# Mutational analysis of an antibody Fv designed against a Chryseobacterium YdeI/OmpD-associated family protein

Target sequence: GVTLKKAAPTKTEIAVPDEFQNVLDLNKKALDIFQNASPSFRKEYINWIMEAKTETTRNKRMEQAIEWISEGKGRNWKYEKKK

Starting Fv: VH: EVKLHQSGAELVNPGASVKISCKAPGYSYLILNIEWVKQRPGHGLEWIGEINTSSGKTNYNEKFKDKATFTADTSSNTAYMQLSSLTSDDSAVYYCAKSAPAYWGQGTTVTVSS VL: DIELTQSPSSMYASLGERVTITCKASQDIDKFLNWFQQKPGKSPKTLIYHASKLFDGVPSRFSGSGSGQDYSLIISSLEFEDMGIYYCLQYYDTPWTFGGGTKLELK

Here is the predicted structure of the unmutated complex.
Amino acid sequence: GVTLKKAAPTKTEIAVPDEFQNVLDLNKKALDIFQNASPSFRKEYINWIMEAKTETTRNKRMEQAIEWISEGKGRNWKYEKKK
Amino acid sequence: EVKLHQSGAELVNPGASVKISCKAPGYSYLILNIEWVKQRPGHGLEWIGEINTSSGKTNYNEKFKDKATFTADTSSNTAYMQLSSLTSDDSAVYYCAKSAPAYWGQGTTVTVSS
Amino acid sequence: DIELTQSPSSMYASLGERVTITCKASQDIDKFLNWFQQKPGKSPKTLIYHASKLFDGVPSRFSGSGSGQDYSLIISSLEFEDMGIYYCLQYYDTPWTFGGGTKLELK
């Protein structure tokens, strides 16, 4: 598969929430892509998930994140196709 | 909590087909792959394959490629497995499961009789 | 296909005993291994995922460890309700494959 560039850890890199890490740990392809992605790729998904106001919305976002990450797609892939 | 509910037991004739359903109650949270597993006494557990219920993409264990066909209905959060050309070797308990599998359905017993 | 070899195939143990069940993979599976318990007439129940993470609702007496090719399920103090058959599963590469099972019986 495509290898994404790793970036050095910085103090601005936020931690993966335990709930999301647990979902990633059950989805090998998504986990591999997420771990090797840029800090900004990871941050965008983590922020999106953490912004959810309800557990229902957070679960929907985590499931959607797994699907898009498995395809190598960033959080805003749909909205960035035409600029 | 994810709870997968499968259709009821089937008693079928040799040569027939059967279609087993696997439903996740609630919203369309079931975007991830659904795994299908066969269990017979003396033969352990065998992975049949999986379907991504959102895209319809399938991945079959080669052993079952000509036996099983997966479909899904995203609007009802239901995955299906059809078993064709049934023989006594197809008599088993069939499970659906989600996430690697980690969340298991209750099982569907298929009995093929003469 | 990745083969999983469970040991022992069956065992007897006493209440309160520490029980260890092993699962050896034919290649490195990088912790992509789950453990299940199955009781007669019931579906499998996930105990441990990703080699060492405790599944929701599973008692803390269950733990998992391992890496590479070698994995273990540990029951720290056997309870009566722990009788059943235990399976490992690898989800590193398709086809997903299961161990042959370990039947655990009271002594």
């Amino acid at each position: 598969g495509v290898t994404l560039k790793k970036a050095a850890p910085t103090k601005t890199e936020i931690a993966v929430p335990d709930e999301f890490q647990n979902v990633l740990d059950l989805n090998k392809k998504a986990l591999d892509i997420f771990q090797n992605a840029s800090p900004s790729f990871r941050k965008e998904y983590i922020n999106w998930i953490m912004e959810a106001k309800t557990e229902t919305t957070r679960n929907k976002r985590m499931e959607q994140a797994i699907e898009w990450i498995s395809e190598g797609k960033g959080r805003n892939w749909k909205y960035e196709k035409k600029k | 909590e994810v709870k997968l509910h499968q259709s009821g037991a089937e008693l079928v004739n040799p040569g027939a087909s059967v279609k087993i359903s696997c439903k996740a109650p609630g919203y369309s949270y079931l975007i991830l792959n659904i795994e299908w597993v066969k269990q017979r006494p003396g033969h352990g557990l065998e992975w049949i394959g999986e379907i991504n219920t959102s895209s319809g993409k399938t991945n079959y264990n080669e052993k079952f490629k000509d036996k099983a066909t997966f479909t899904a209905d995203t609007s009802s959060n239901t995955a299906y497995m059809q078993l064709s050309s049934l023989t006594s070797d197809d008599s088993a308990v069939y499970y659906c499961a989600k996430s690697a599998p980690a969340y298991w359905g209750q099982g569907t017993t298929v009995t093929v009789s003469s | 296909d990745i083969e999983l070899t469970q040991s022992p195939s069956s065992m007897y143990a006493s209440l309160g005993e520490r029980v260890t069940i092993t699962c050896k993979a034919s290649q490195d599976i990088d912790k992509f291994l789950n453990w299940f318990q199955q009781k007669p007439g019931k579906s499998p129940k996930t105990l441990i995922y990703h080699a060492s993470k405790l599944f929701d609702g599973v008692p803390s007496r269950f733990s998992g460890s391992g890496s590479g090719q070698d994995y273990s399920l540990i029951i720290s103090s056997l309870e009566f309700e722990d009788m059943g058959i235990y399976y490992c599963l690898q989800y590193y590469d398709t086809p997903w494959t299961f161990g042959g099972g370990t039947k655990l019986e009271l002594k």

The target was a YdeI/OmpD-associated family protein from an unclassified Chryseobacterium. In the starting model, the light chain covered target N22, D25, L26, K28 and L31, while the heavy chain shared L26 and reached a second patch extending from T56 to E67. Residues are numbered sequentially along each chain, not by an antibody convention. All structures and outcomes came from comparing computational predictions, and none was measured.

## Round 1

Two heavy-chain mutations were paired: L to R at position 30 and S to G at position 99. The L30 backbone had hydrogen-bonded to target E63, and S99 had rested against target L26. The variant ranked lower than the starting design and was dropped. No reliable complex emerged, so contacts could not explain why.

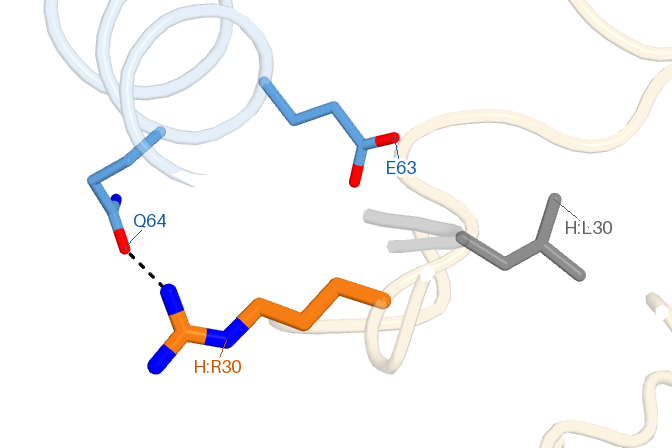
Heavy-chain L to R at position 30 near target E63 and Q64, with the old side chain gray, the new one orange and target residues blue. In every panel, a dashed line is a polar contact in that particular model; a bond that most other predictions lack is treated as absent in the text.

## Round 2

Heavy-chain I to K at position 31 accompanied light-chain F to W at position 32. I31 had contacted target E63, Q64 and E67, and F32 target K28 and L31. Predicted affinity was essentially unchanged, and neither mutation was kept. K31 traded packing for a hydrogen bond to target Q64, while W32 additionally reached target D25. Any gains may have been offset, as heavy-chain A102 left target L26 and light-chain Y49 lost its hydrogen bond to target N22.

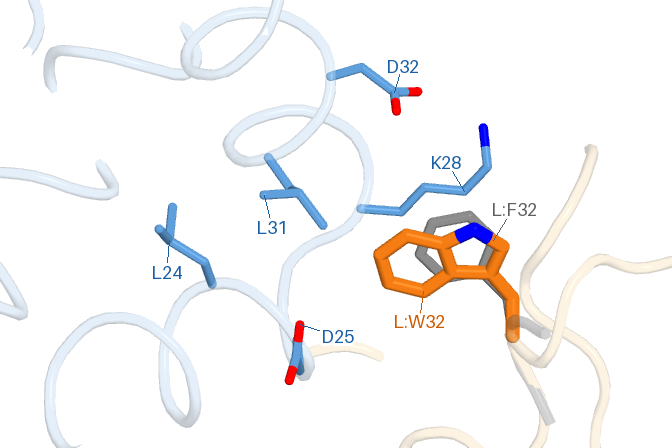
Light-chain F to W at position 32, with target D25, K28 and L31.

## Round 3

The heavy chain received Y to R at position 27 and A to V at position 102. Y27 had lain against target T56 and K60, and A102 against target L26. The pair underperformed in silico and was discarded. The binding geometry was uncertain, leaving repulsion from target K60 or crowding at L26 as conjectures.

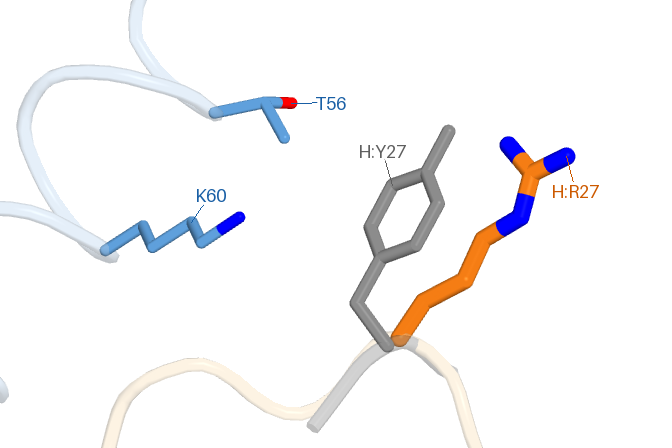
Heavy-chain Y to R at position 27, with target T56 and K60.

## Round 4

Heavy-chain Y to E at position 27 was combined with light-chain Y to F at position 49. Y27 had contacted target T56 and K60, while framework residue Y49 had covered target N22, D25 and L26 and hydrogen-bonded to N22. Predicted affinity increased, and this became the working design. E27 hydrogen-bonded to target T56, and F49 retained the ring's packing without the hydroxyl. An acid near target K60 may also have been favorable, but the two contributions were not separated.

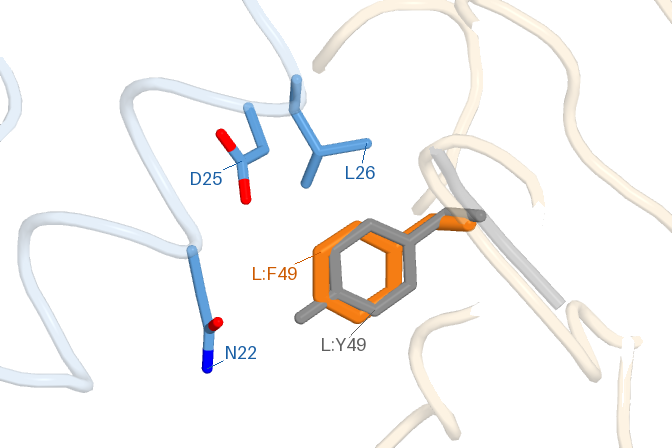
Light-chain Y to F at position 49, with target N22, D25 and L26.

## Round 5

The heavy-chain mutations were S to G at position 28 and I to T at position 31. S28 had no persistent target contact, whereas I31 had spanned target E63, Q64 and E67. The variant ranked level with the working design and was not adopted. G28 grazed target E63, and the smaller T31 packed against E63 alone. The contacts did not explain why reduced packing was tolerated.

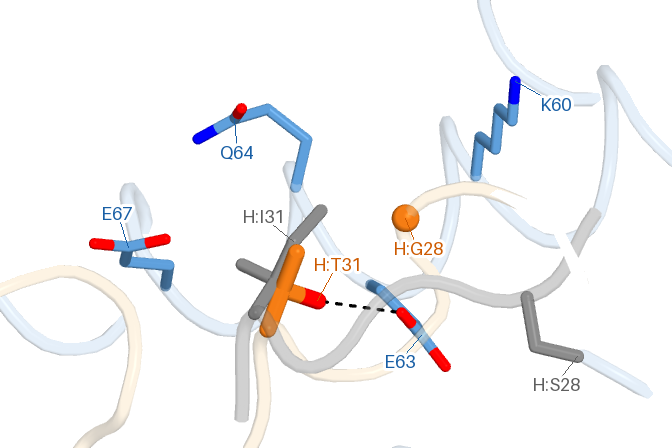
Heavy-chain I to T at position 31 and S to G at position 28, with target K60, E63, Q64 and E67.

## Round 6

Heavy-chain S to H at position 55 was tested with light-chain Y to Q at position 91. S55 had brushed target E67, while Y91 had packed against target L26 and hydrogen-bonded to the D25 backbone. The predicted effect was negative, and both were dropped. H55 only skimmed target E67 and E71, Q91 only skimmed target K28, and heavy-chain S99 lost target L26. Poorer burial of that leucine was a plausible cause.

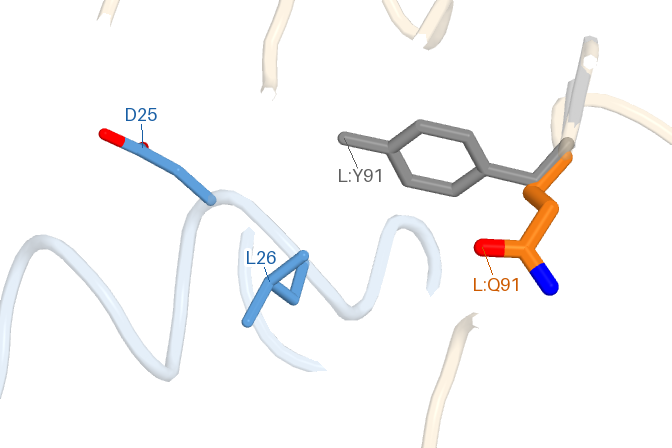
Light-chain Y to Q at position 91, with target D25 and L26.

## Round 7

The heavy chain received I to Y at position 31 and A to I at position 100. I31 had contacted target E63, Q64 and E67, and A100 target L26. Predicted affinity decreased, so the working design stood. Y31 lost target E67, although I100 retained L26 and heavy-chain E27 gained a salt bridge to target K60. One or both larger side chains may have fitted poorly.

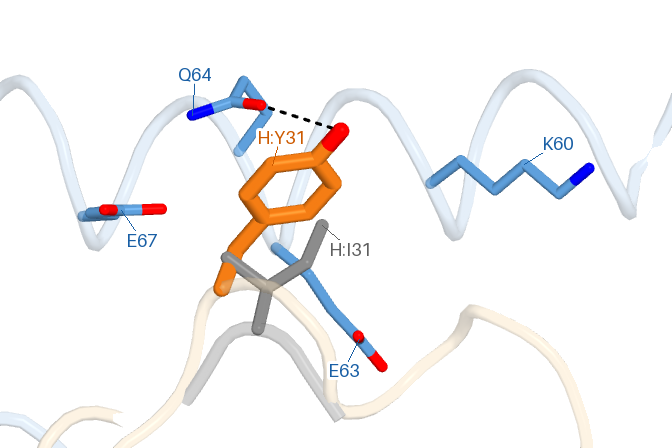
Heavy-chain I to Y at position 31, with target K60, E63, Q64 and E67.

## Round 8

Heavy-chain S to K at position 54 replaced a hydrogen-bond partner of target E67. The predicted effect was neutral, and serine stayed. K54 formed a salt bridge with target E67 and a hydrogen bond with Q64, while heavy-chain E27 paired with target K60. The cost of desolvating and ordering a lysine may have cancelled these gains.

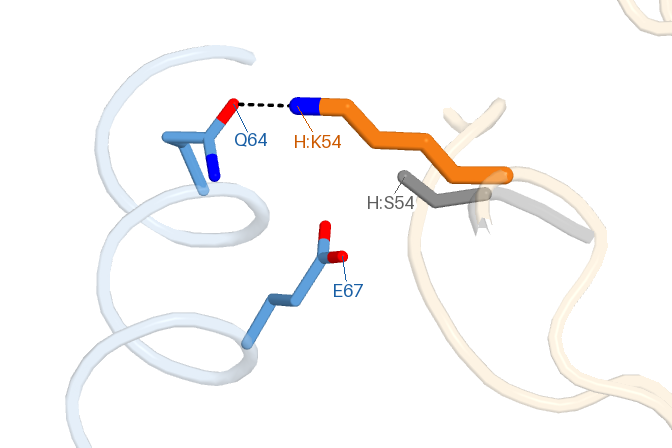
Heavy-chain S to K at position 54, with target Q64 and E67.

## Round 9

Heavy-chain L to G at position 32 removed a side chain that lay against target E63 and I66. The ranking hardly moved, and the mutation was not kept. G32 made only marginal contact with target E67, suggesting that the leucine's packing had contributed little overall.

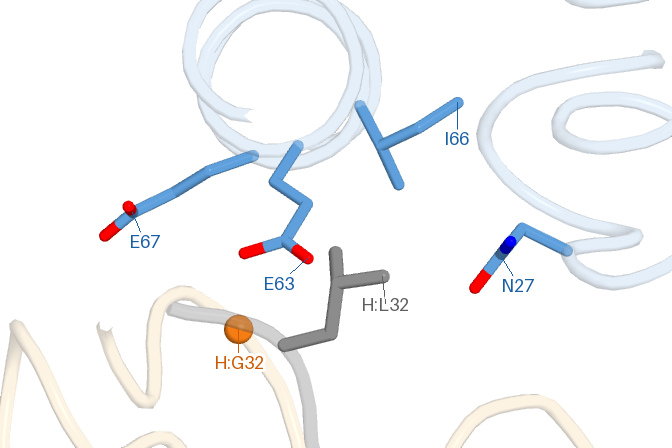
Heavy-chain L to G at position 32, with target N27, E63, I66 and E67.

## Round 10

Heavy-chain S to G at position 55 accompanied light-chain K to F at position 53. S55 had grazed target E67, while K53 had formed a hydrogen bond with target N22 and a salt bridge with D25. Predicted affinity decreased sharply, and the pair was rejected. The variant could not be placed reliably. Phenylalanine can make neither polar interaction, a possible but unisolated cause.

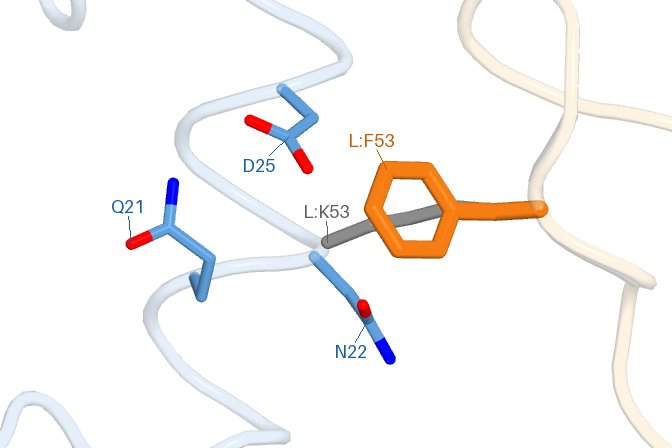
Light-chain K to F at position 53, overlaid on the working design's pose with target Q21, N22 and D25.

## Round 11

The light chain received F to L at position 32 and Y to G at position 91. F32 had covered target K28 and L31, and Y91 had engaged target D25 and L26. The variant ranked far lower and was discarded. It had no dependable modelled orientation, but removing both rings probably sacrificed substantial packing.

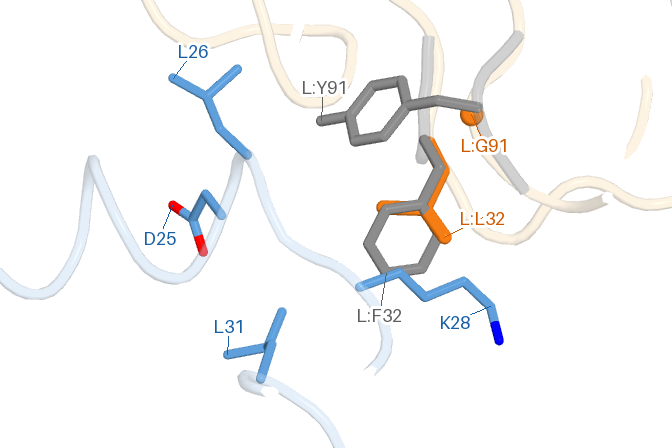
Light-chain F to L at position 32 and Y to G at position 91, overlaid on the working design's pose with target D25, L26, K28 and L31.

## Round 12

Heavy-chain P to L at position 101 altered a CDR-H3 residue with no persistent target contact. The variant greatly outperformed the working design in silico and replaced it. L101 also lacked stable contact, so direct interactions offered no explanation. Releasing proline's backbone constraint may have helped neighboring loop residues settle around target L26.

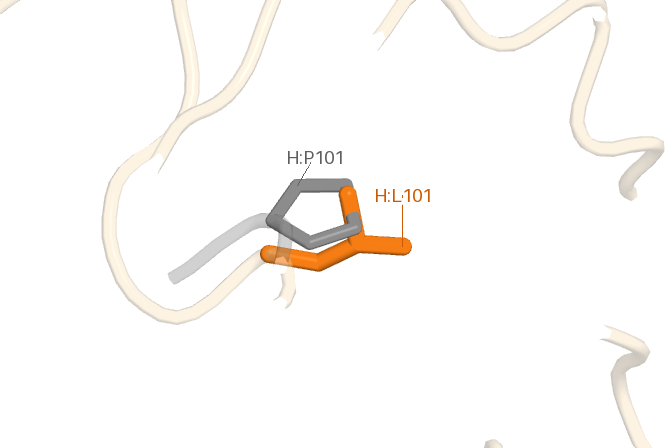
Heavy-chain P to L at position 101, with no target residue near enough to draw.

## Round 13

The light-chain mutations were F to S at position 32 and K to V at position 53. F32 had contacted target K28 and L31, and K53 had bonded to target N22 and D25. The predicted effect was strongly negative, and neither was retained. No trustworthy pose was obtained, though loss of aromatic packing, charge pairing or both could have been responsible.

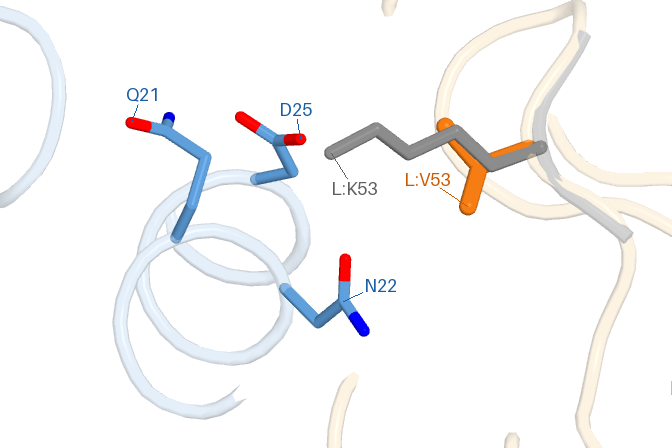
Light-chain K to V at position 53, overlaid on the working design's pose with target Q21, N22 and D25.

## Round 14

Heavy-chain L to G at position 32 was paired with light-chain H to R at position 50. In the working design, L32 had touched target E63 and E67, and H50 target D25. Predicted affinity increased, and both were carried forward. The G32 backbone hydrogen-bonded to target E67, while R50 added a salt bridge to its packing against D25. Arginine seemed the likelier contributor, since glycine alone had been neutral in round 9, albeit in an earlier background.

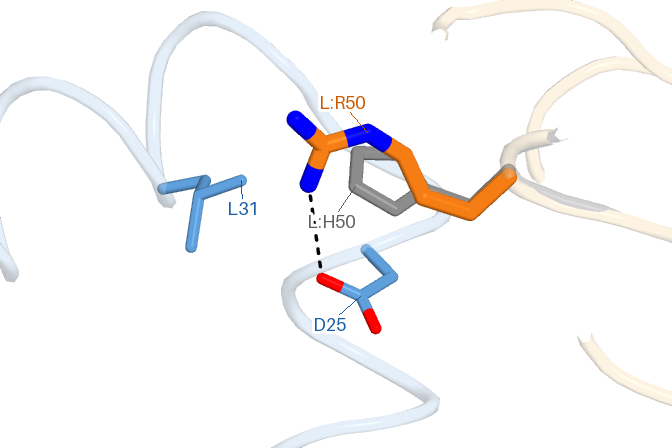
Light-chain H to R at position 50, with target D25 and L31.

## Round 15

The light chain received R to I at position 50 and K to S at position 53. Both residues had formed salt bridges with target D25, and K53 had also hydrogen-bonded to target N22. The variant ranked far lower and was dropped. I50 still packed against D25, but S53 scarcely reached it. The loss of these polar interactions probably accounted for the decline.

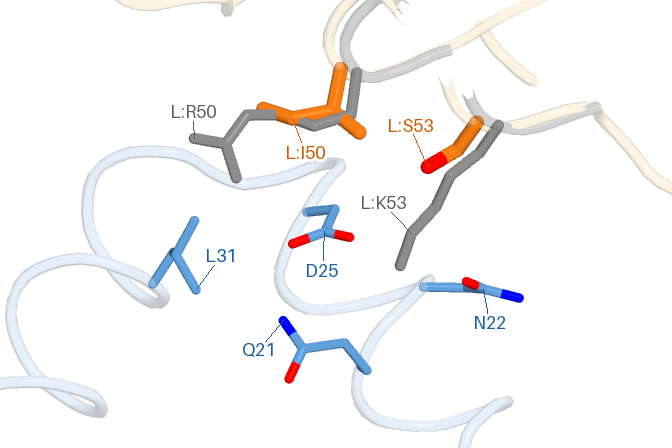
Light-chain R to I at position 50 and K to S at position 53, with target Q21, N22, D25 and L31.

## Round 16

The heavy-chain mutations were E to V at position 27 and S to G at position 28. Neither residue consistently touched the target at this stage. Predicted affinity stayed about the same, and the working design was retained. The replacements likewise made no lasting contact, consistent with a tolerant edge of the interface.

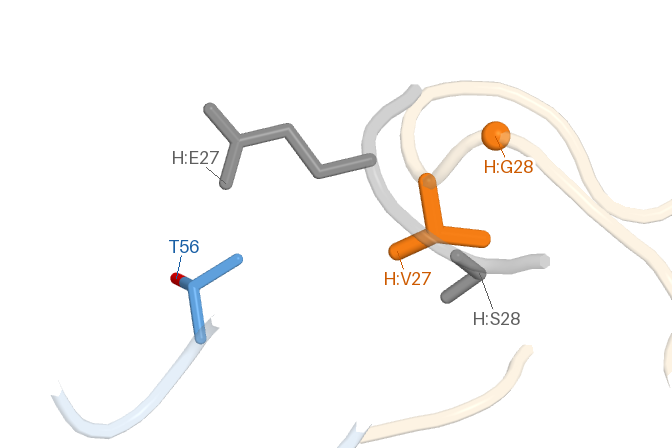
Heavy-chain E to V at position 27 and S to G at position 28, with target T56.

## Round 17

Heavy-chain Y to F at position 29 accompanied light-chain R to H at position 50. Y29 had brushed target E63, and R50 had packed and formed a salt bridge with target D25. The combination was expected to hurt binding and was rejected. F29 kept its marginal contact, H50 retained packing without the salt bridge, and heavy-chain I31 lost target E67. This again suggested a preference for positive charge at light-chain position 50, without isolating it.

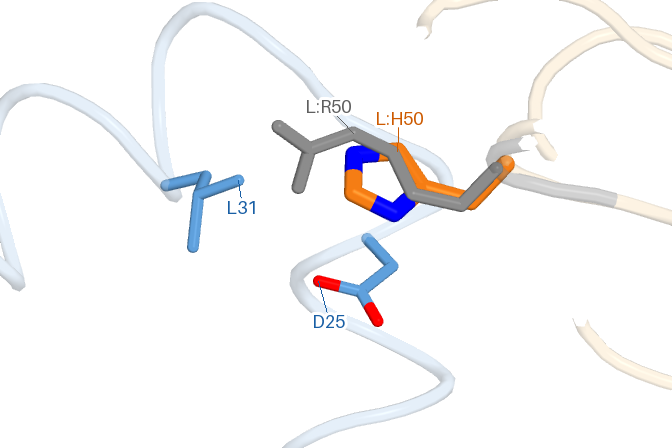
Light-chain R to H at position 50, with target D25 and L31.

## Final design and target preferences

The round 14 design was the best overall and ranked far higher than the start, with a confidently predicted interface. It carried heavy-chain E27, G32 and L101 and light-chain F49 and R50.

Final Fv: VH: EVKLHQSGAELVNPGASVKISCKAPGESYLIGNIEWVKQRPGHGLEWIGEINTSSGKTNYNEKFKDKATFTADTSSNTAYMQLSSLTSDDSAVYYCAKSALAYWGQGTTVTVSS VL: DIELTQSPSSMYASLGERVTITCKASQDIDKFLNWFQQKPGKSPKTLIFRASKLFDGVPSRFSGSGSGQDYSLIISSLEFEDMGIYYCLQYYDTPWTFGGGTKLELK

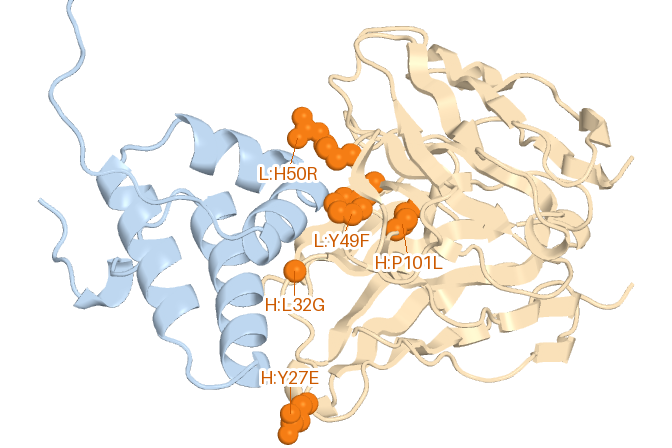
The final complex, with the target pale blue, the binder pale orange and side chains differing from the start as orange spheres.

The predictions favored positive charge beside target D25, supplied by light-chain R50 and K53, with K53 also hydrogen-bonding to target N22. Light-chain aromatics surrounded this pair: F49 and Y91 engaged target D25 and L26, F32 covered target K28 and L31, and Y92 met K28. Every variant that removed either charge, Y91 or the ring at light-chain position 32 ranked lower, although each carried two mutations.

In the heavy chain, the favored arrangement placed small S99, A100 and A102 against target L26, with leucine strongly preferred to proline at position 101. Heavy-chain I31 lay along the target helix bearing E63, Q64 and E67, while heavy-chain N52 and the G32 backbone hydrogen-bonded to E67. An extra salt bridge to E67 brought no predicted benefit. Paired mutations also argued tentatively against enlarging heavy-chain positions 31, 100 and 102. Overall, the predictions favored compact heavy-chain contacts beside a basic, aromatic light-chain surface.